# Changing a nanobody against an HPt domain-containing protein

The target is an HPt domain-containing protein from unclassified Alphaproteobacteria.

Target sequence: MQVRVSLGVFAMITASQVAEVELHEPAQEDEPAIFDLAHLRRYTLDDLPLQREILELFRVQVLDSVAKLRASCDDRSAWAMAAHTLKGSARCVGAFRLGRAAERAERNSETAEARARSAGRVAEAAVVTLAHLG

Starting nanobody, numbered sequentially rather than by an antibody scheme: EVQLVESGGGLVQAGGSLRLFCAASGFTLSDSMVAWLRQAPGKRREWVALILPNGSADYADSVKDRFTISRDNAKNTVSLQMNSLKPEDTAIYFCARIDRRGRVLWGQGTQVTVSS

Predicted structure:
Amino acid sequence: MQVRVSLGVFAMITASQVAEVELHEPAQEDEPAIFDLAHLRRYTLDDLPLQREILELFRVQVLDSVAKLRASCDDRSAWAMAAHTLKGSARCVGAFRLGRAAERAERNSETAEARARSAGRVAEAAVVTLAHLG
Amino acid sequence: EVQLVESGGGLVQAGGSLRLFCAASGFTLSDSMVAWLRQAPGKRREWVALILPNGSADYADSVKDRFTISRDNAKNTVSLQMNSLKPEDTAIYFCARIDRRGRVLWGQGTQVTVSS
Repeated sequence: MQVRVSLGVFAMITASQVAEVELHEPAQEDEPAIFDLAHLRRYTLDDLPLQREILELFRVQVLDSVAKLRASCDDRSAWAMAAHTLKGSARCVGAFRLGRAAERAERNSETAEARARSAGRVAEAAVVTLAHLG
Repeated sequence: EVQLVESGGGLVQAGGSLRLFCAASGFTLSDSMVAWLRQAPGKRREWVALILPNGSADYADSVKDRFTISRDNAKNTVSLQMNSLKPEDTAIYFCARIDRRGRVLWGQGTQVTVSS
């Protein structure tokens, strides 16, 4: 019997375990780590096959989210959904730099121009994150 | 067996143009996202441009309207046309292929030097 793990189900499980968010302090932004492997290990209980499966789903989700954000610059509702989904997925696996870029994309959604600029920043963070994961 | 090779780098005067190529062997690029990144002396590697499988492209603000990424699926290559070059564009340029599974393959890099 094979248990299938969707990224959405993974996000729900790990979200119930998420600790309190620290207050952001500096005026200059410190970039978060590209990826926190200890985070992923902790939430997968050091199950290496599960980690691999979750990362495989995440890689595909990242590609899908980049494409959706790029296609949705003129559709604020679709934009918000894509940015929110990417933010949650990235944070659950420990991809905190990409999660930060997605959070900013969600917040900076007032105009199509702002969304287009954010799509570029998300694409940059996505490429860096995927390159880090190998 | 699989590799990605950049070419077309060199020395060019400010205001000039240069075309970089990223050629794949052992696999096809047509279903992959391809990105160009660059690393200037003393700086972190930064994103320059990407092209999605459907042909959509995106650019860093610093190169928008000067650089054009395009793909030639028949030649299994991606290119980066760089116009109106500035000394600030001096860097090692890397091509990265991200496949449909999100796996990344890097090229070795090609040097671009823009003199004033």

All structures and binding effects described here are computed predictions, and none has been measured.

1. Q: Would Met33Phe in the binder's CDR1 be expected to disrupt binding?

A: No, it enhances predicted binding, and this mutant becomes the parent for further changes. Met33 only grazes target Leu63 and Val127, whereas Phe33 packs against Leu63 and Val66. Binder Ile98 also gains contact with target Leu130. The rigid ring probably fills this hydrophobic patch better than a flexible methionine.

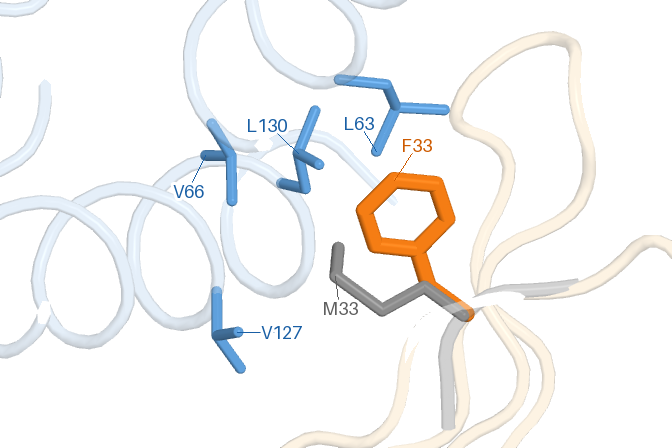
Met33Phe, with the old side chain in gray, the new one in orange and target Leu63, Val66, Val127 and Leu130 in blue. Dashes in these pictures mark polar contacts in a single prediction; some don't hold up in repeat predictions, and the text doesn't count them.

2. Q: Would Leu50Met in CDR2 likely compromise the binder's hold on the target?

A: Yes, the predicted hold weakens, so the parent stays. Leu50 rests against target Val127, while methionine meets Ala123 instead. Both side chains are hydrophobic, so leucine's branched shape may simply suit this helix surface better.

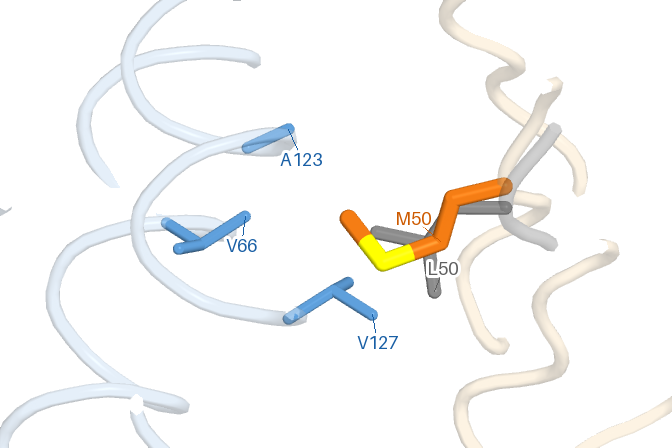
Leu50Met beside target Val66, Ala123 and Val127.

3. Q: Is the mutant with Asp58His, Arg100Met and Arg101Ile predicted to outperform the parent in binding?

A: No, it underperforms by far and cannot be placed reliably on the target. In the parent, Asp58 forms a salt bridge with target Arg70, Arg101 forms one with target Glu56, and Arg100 makes little contact. Losing those charge pairs may matter, but no single change can be blamed.

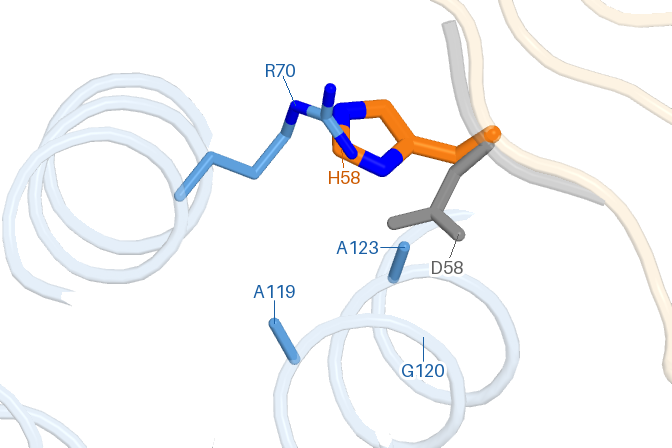
Asp58His overlaid on the parent's pose, near target Arg70, Gly120 and Ala123.

4. Q: Will the target be bound less tightly after Ala57Thr, Arg103Asp and Val104Leu?

A: Yes, far less tightly in the prediction, with no dependable pose. The parent's Ala57 backbone hydrogen-bonds to target Arg70, its Arg103 pairs with target Glu56, and its Val104 lies against target Leu130 and Ala131. An aspartate at 103 could repel Glu56, though that change is not tested alone.

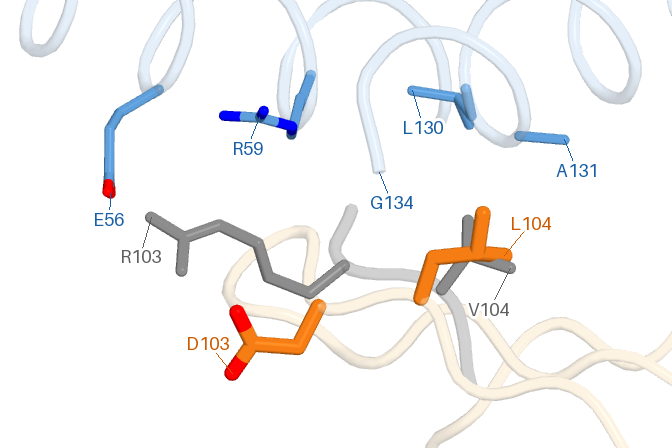
Val104Leu and Arg103Asp overlaid on the parent's pose, near target Glu56, Arg59, Leu130 and Ala131.

5. Q: Assume Ser56Ala, Gly102Ser and Arg103Gly are introduced. Is binding predicted to drop?

A: Yes, it is predicted to drop. Glycine at 103 gives up the salt bridge to target Glu56 and the packing against Arg59, while binder positions 56 and 102 make little contact either way. Some packing appears elsewhere, but binder Leu52 and Val104 lose their respective contacts with target Arg70 and Leu130.

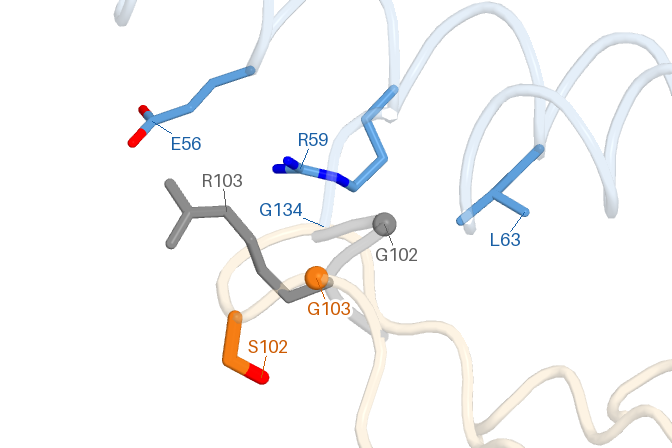
Arg103Gly and Gly102Ser beside target Glu56, Arg59, Leu63 and Gly134.

6. Q: Would Gly102Ala in CDR3 disrupt binding to the target?

A: Yes, predicted binding is severely disrupted. Alanine presses against target Arg59, Leu63 and Leu130, which glycine only brushes. However, binder Ala35 loses contact with target Val127, and binder Leu52 with target Ala67. The added methyl may act as a wedge, or the loop may need glycine's backbone freedom.

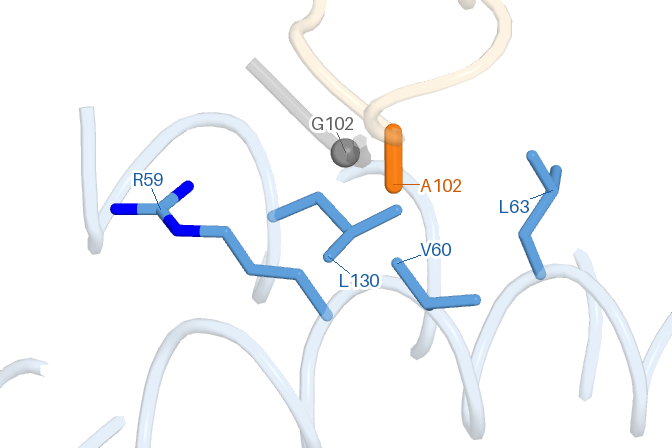
Gly102Ala among target Arg59, Val60, Leu63 and Leu130.

7. Q: Would Leu52Arg in CDR2 likely compromise the binder's hold?

A: Yes, the predicted hold is far weaker, and no reliable pose emerges. Leu52 sits against target Ala67 and Arg70. Arginine probably spoils that nonpolar packing while bringing a positive charge close to another.

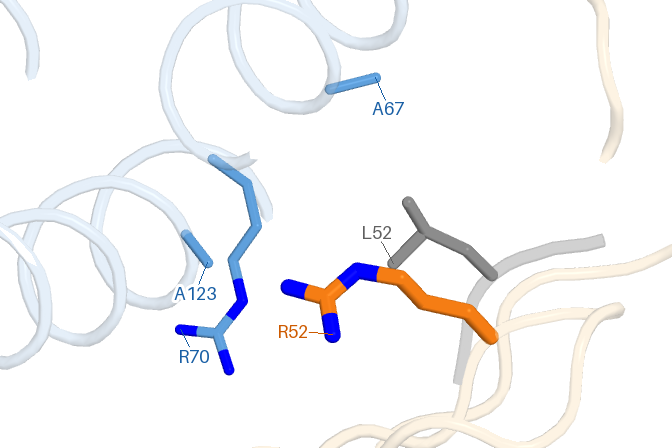
Leu52Arg beside target Ala67, Arg70 and Ala123.

8. Q: Does the mutant with Ile98Ser, Arg101Lys and Val104Pro outperform the parent in predicted binding?

A: No, it falls far short, and its placement is uncertain. In the parent, Ile98 and Val104 together cover target Leu63, Leu130 and Ala131, while Arg101 pairs with target Glu56. Lysine keeps the charge, so the small polar serine and the backbone-constraining proline are likelier suspects, though neither is isolated.

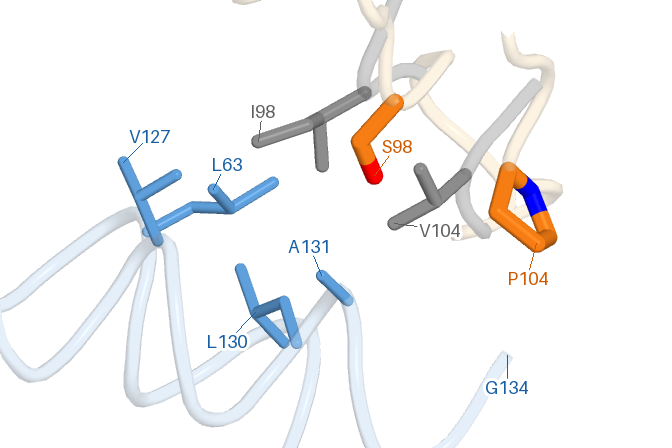
Val104Pro and Ile98Ser overlaid on the parent's pose, near target Leu63, Leu130 and Ala131.

9. Q: Will the target be bound less tightly after Gly102Trp?

A: Yes, predicted binding is much weaker, with no convincing pose. Gly102 lies close to target Arg59, Leu63, Leu130 and Gly134. Since even alanine fares badly here, there is probably no room for an indole ring.

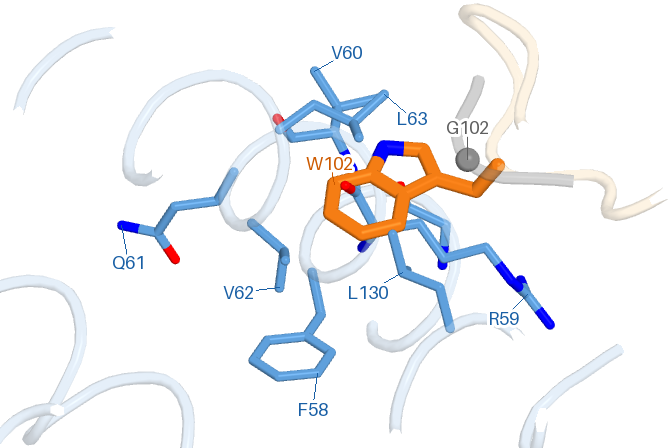
Gly102Trp overlaid on the parent's pose, among target residues including Arg59, Val60, Leu63 and Leu130.

10. Q: Assume Asp58Val is introduced in CDR2. Is binding predicted to drop?

A: No, it is predicted to rise greatly, and this mutant becomes the parent. Asp58 contacts target Gly120 and forms a salt bridge with Arg70. Valine forfeits the bridge but packs against target Arg70 and Ala123, and binder Ser56 also settles against that arginine. Nonpolar packing seems worth more here than the charge pair, perhaps because partly burying a carboxylate is costly.

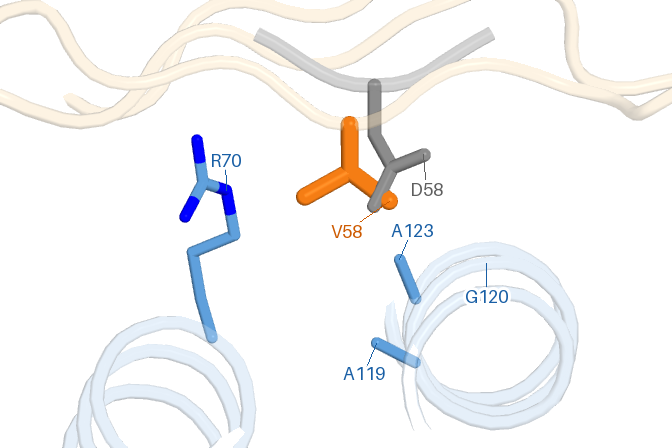
Asp58Val beside target Arg70, Ala119, Gly120 and Ala123.

11. Q: Would Ser32Asn, Asn54Asp and Val104Leu together disrupt binding?

A: No, they enhance predicted binding, and all three pass into the new parent. Binder positions 32 and 54 have no lasting target contact before or after. Leu104 meets target Leu130 and Ala131, as valine does. It may fit more snugly, but the contacts do not show which change helps.

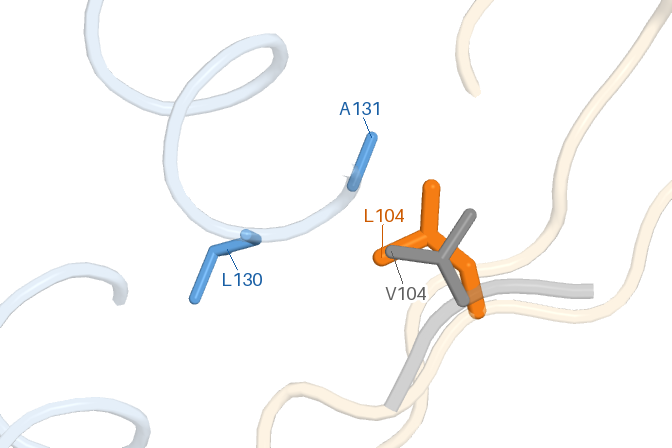
Val104Leu beside target Leu130 and Ala131.

12. Q: Would Ile98Leu in CDR3 likely compromise the binder's hold?

A: Yes, the predicted hold weakens sharply. Both isomers lie against target Leu63 and Leu130, so the contacts do not explain the loss. Isoleucine branches nearer the backbone, which may matter for the fit or the loop's shape.

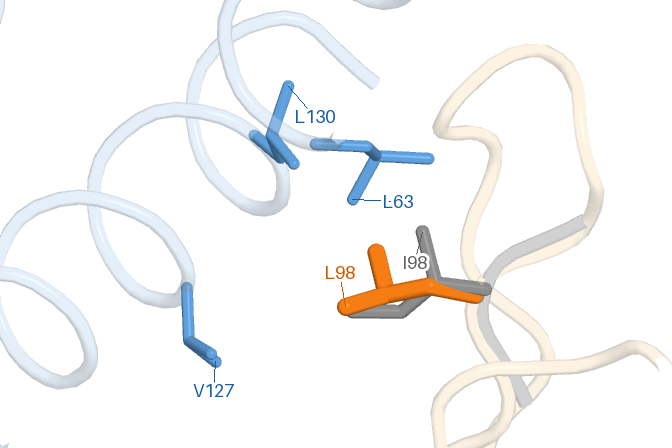
Ile98Leu beside target Leu63, Val127 and Leu130.

13. Q: Is the mutant with Phe33Trp, Arg103Asn and Leu104Pro expected to outperform the parent in binding?

A: No, it underperforms by a wide margin. Trp33 keeps phenylalanine's contact with target Leu63 and adds Val66, Ala126 and Val127. But Asn103 loses the bridge to target Glu56, and Pro104 leaves target Leu130. The binder shifts, and its framework residues Leu37 and Trp47 lose packing, so extra contact at one site need not improve the whole.

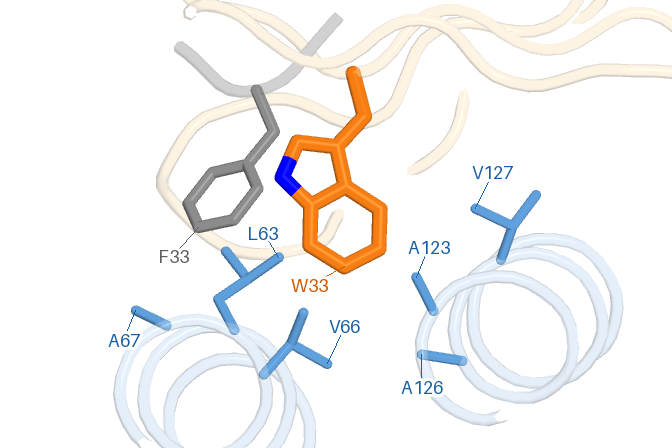
Phe33Trp among target residues including Leu63, Val66, Ala126 and Val127.

14. Q: Will the target be bound less tightly after Leu104Trp?

A: Yes, much less tightly, as modelled. Tryptophan retains contact with target Leu130 and Ala131, reaches Val127 and hydrogen-bonds to the Leu130 backbone. Yet the pose moves, and binder Leu37 and Arg103 lose their packing against target Val127 and Arg59, respectively. The bulky ring probably pushes the binder out of place.

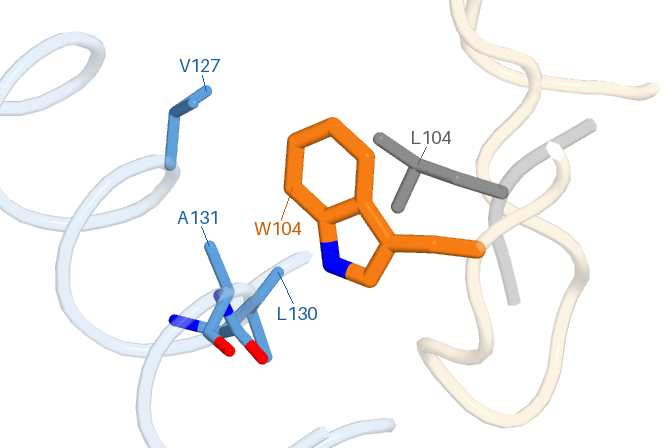
Leu104Trp beside target Val127, Leu130 and Ala131.

15. Q: Assume Tyr59Phe is introduced in CDR2. Is binding predicted to drop?

A: No, it is predicted to stay about level, and the parent keeps tyrosine. Either ring only skims target Gly120, which suggests that the hydroxyl adds little to the interface.

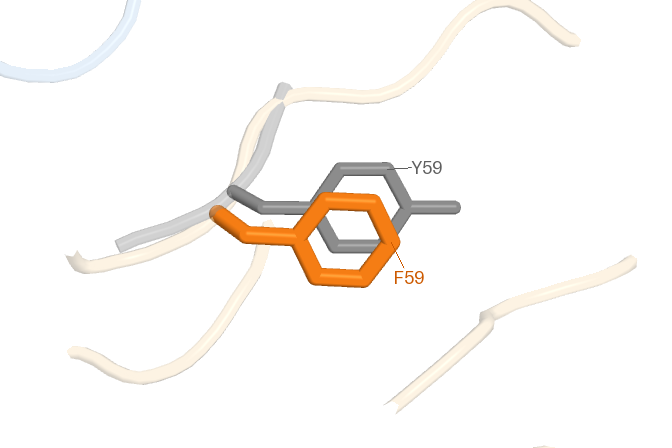
Tyr59Phe, with no target residue close enough to be drawn.

16. Q: Would Ala57Arg in CDR2 disrupt binding?

A: Yes, predicted binding weakens. The backbone hydrogen bond to target Arg70 survives, so the contacts offer no clear cause. Repulsion between the two arginines is one possibility.

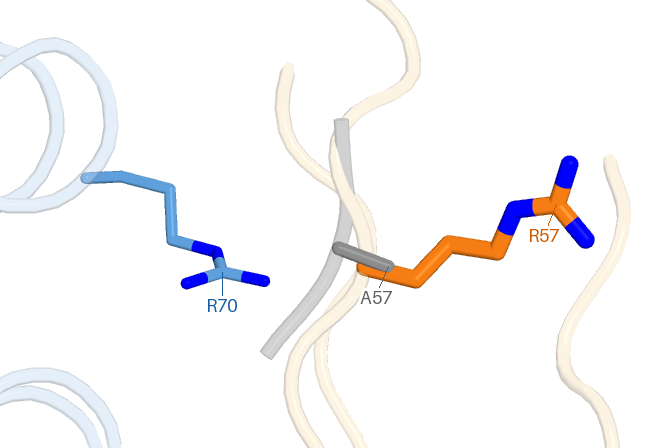
Ala57Arg beside target Arg70.

17. Q: Would Leu50Tyr, Ala57Pro and Arg103Glu likely compromise the binder's hold?

A: Yes, the predicted hold suffers greatly, and no trustworthy pose remains. Tyrosine adds bulk where Leu50 lightly touches target Val66, Ala123 and Val127. Proline may distort the backbone that bonds to target Arg70, and glutamate puts a like charge in place of target Glu56's partner. Any of these could contribute.

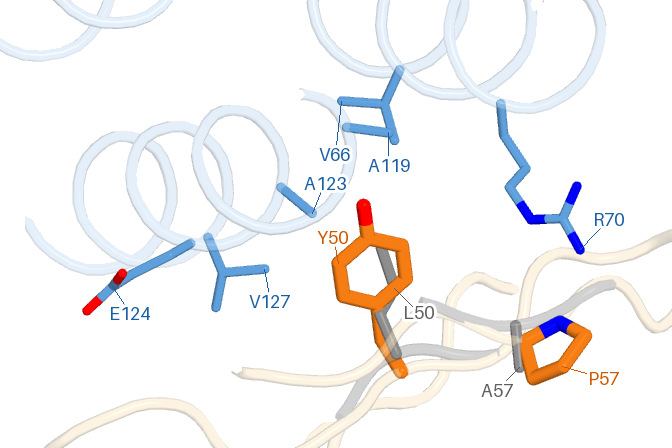
Leu50Tyr and Ala57Pro overlaid on the parent's pose, near target Val66, Arg70, Ala123 and Val127.

18. Q: Does the mutant with Phe33Leu, Ser56Ala and Arg103Thr outperform the parent in predicted binding?

A: No, it does far worse, and its position on the target is unresolved. In the parent, Phe33 meets target Leu63, Ser56 meets target Arg70, and Arg103 bridges to target Glu56. All three side chains shrink and may lose those contacts, but their effects cannot be separated.

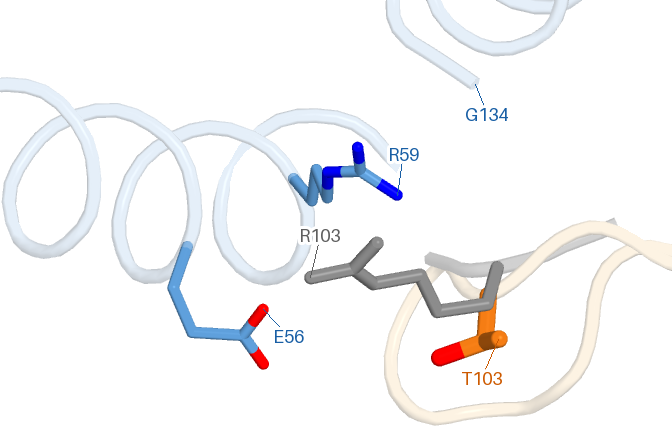
Arg103Thr beside target Glu56, Arg59 and Gly134.

The best design overall is mutant 11, which carries Ser32Asn, Met33Phe, Asn54Asp, Asp58Val and Val104Leu. Its interface is confidently modelled, and it is predicted to bind far better than the starting nanobody.

Final sequence: EVQLVESGGGLVQAGGSLRLFCAASGFTLSDNFVAWLRQAPGKRREWVALILPDGSAVYADSVKDRFTISRDNAKNTVSLQMNSLKPEDTAIYFCARIDRRGRLLWGQGTQVTVSS

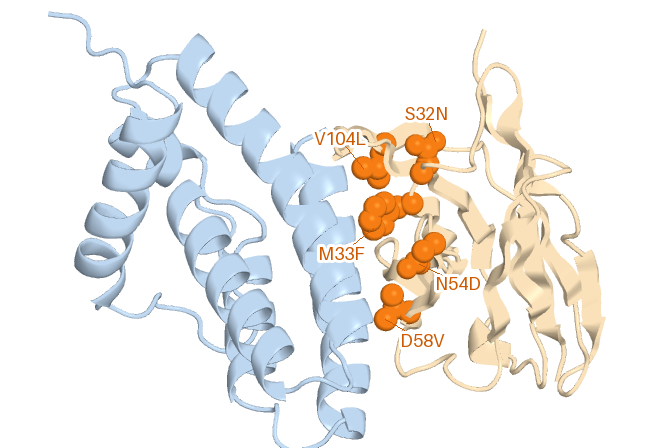
The final complex, with the target in pale blue, the binder in pale orange and the side chains that differ from the start as orange spheres.

The predictions favor a binder that covers this target's helices with closely fitted hydrophobic side chains. Phe33 supplies an aromatic ring for target Leu63, Ile98 spans target Leu63 and Leu130, and a medium-sized aliphatic residue at 104 covers target Leu130 and Ala131. In the framework, Leu37 and Trp47 meet the helix bearing target Val127, with leucine preferred to methionine at nearby binder position 50.

Around target Arg70, they favor nonpolar Leu52 and Val58 in the binder, along with a small Ala57 that offers a backbone hydrogen bond. Salt bridges join binder Asp61 to target Arg121 and binder Arg103 to target Glu56. Arg103 looks worth keeping despite its closeness to target Arg59: every mutant lacking it fares worse, although each carries other changes too.

The predictions argue against replacing binder Gly102, placing arginine at 52 or 57, putting tryptophan at 104, or even swapping Ile98 for leucine. Above all, they favor packing that adds to the interface without displacing the contacts already there.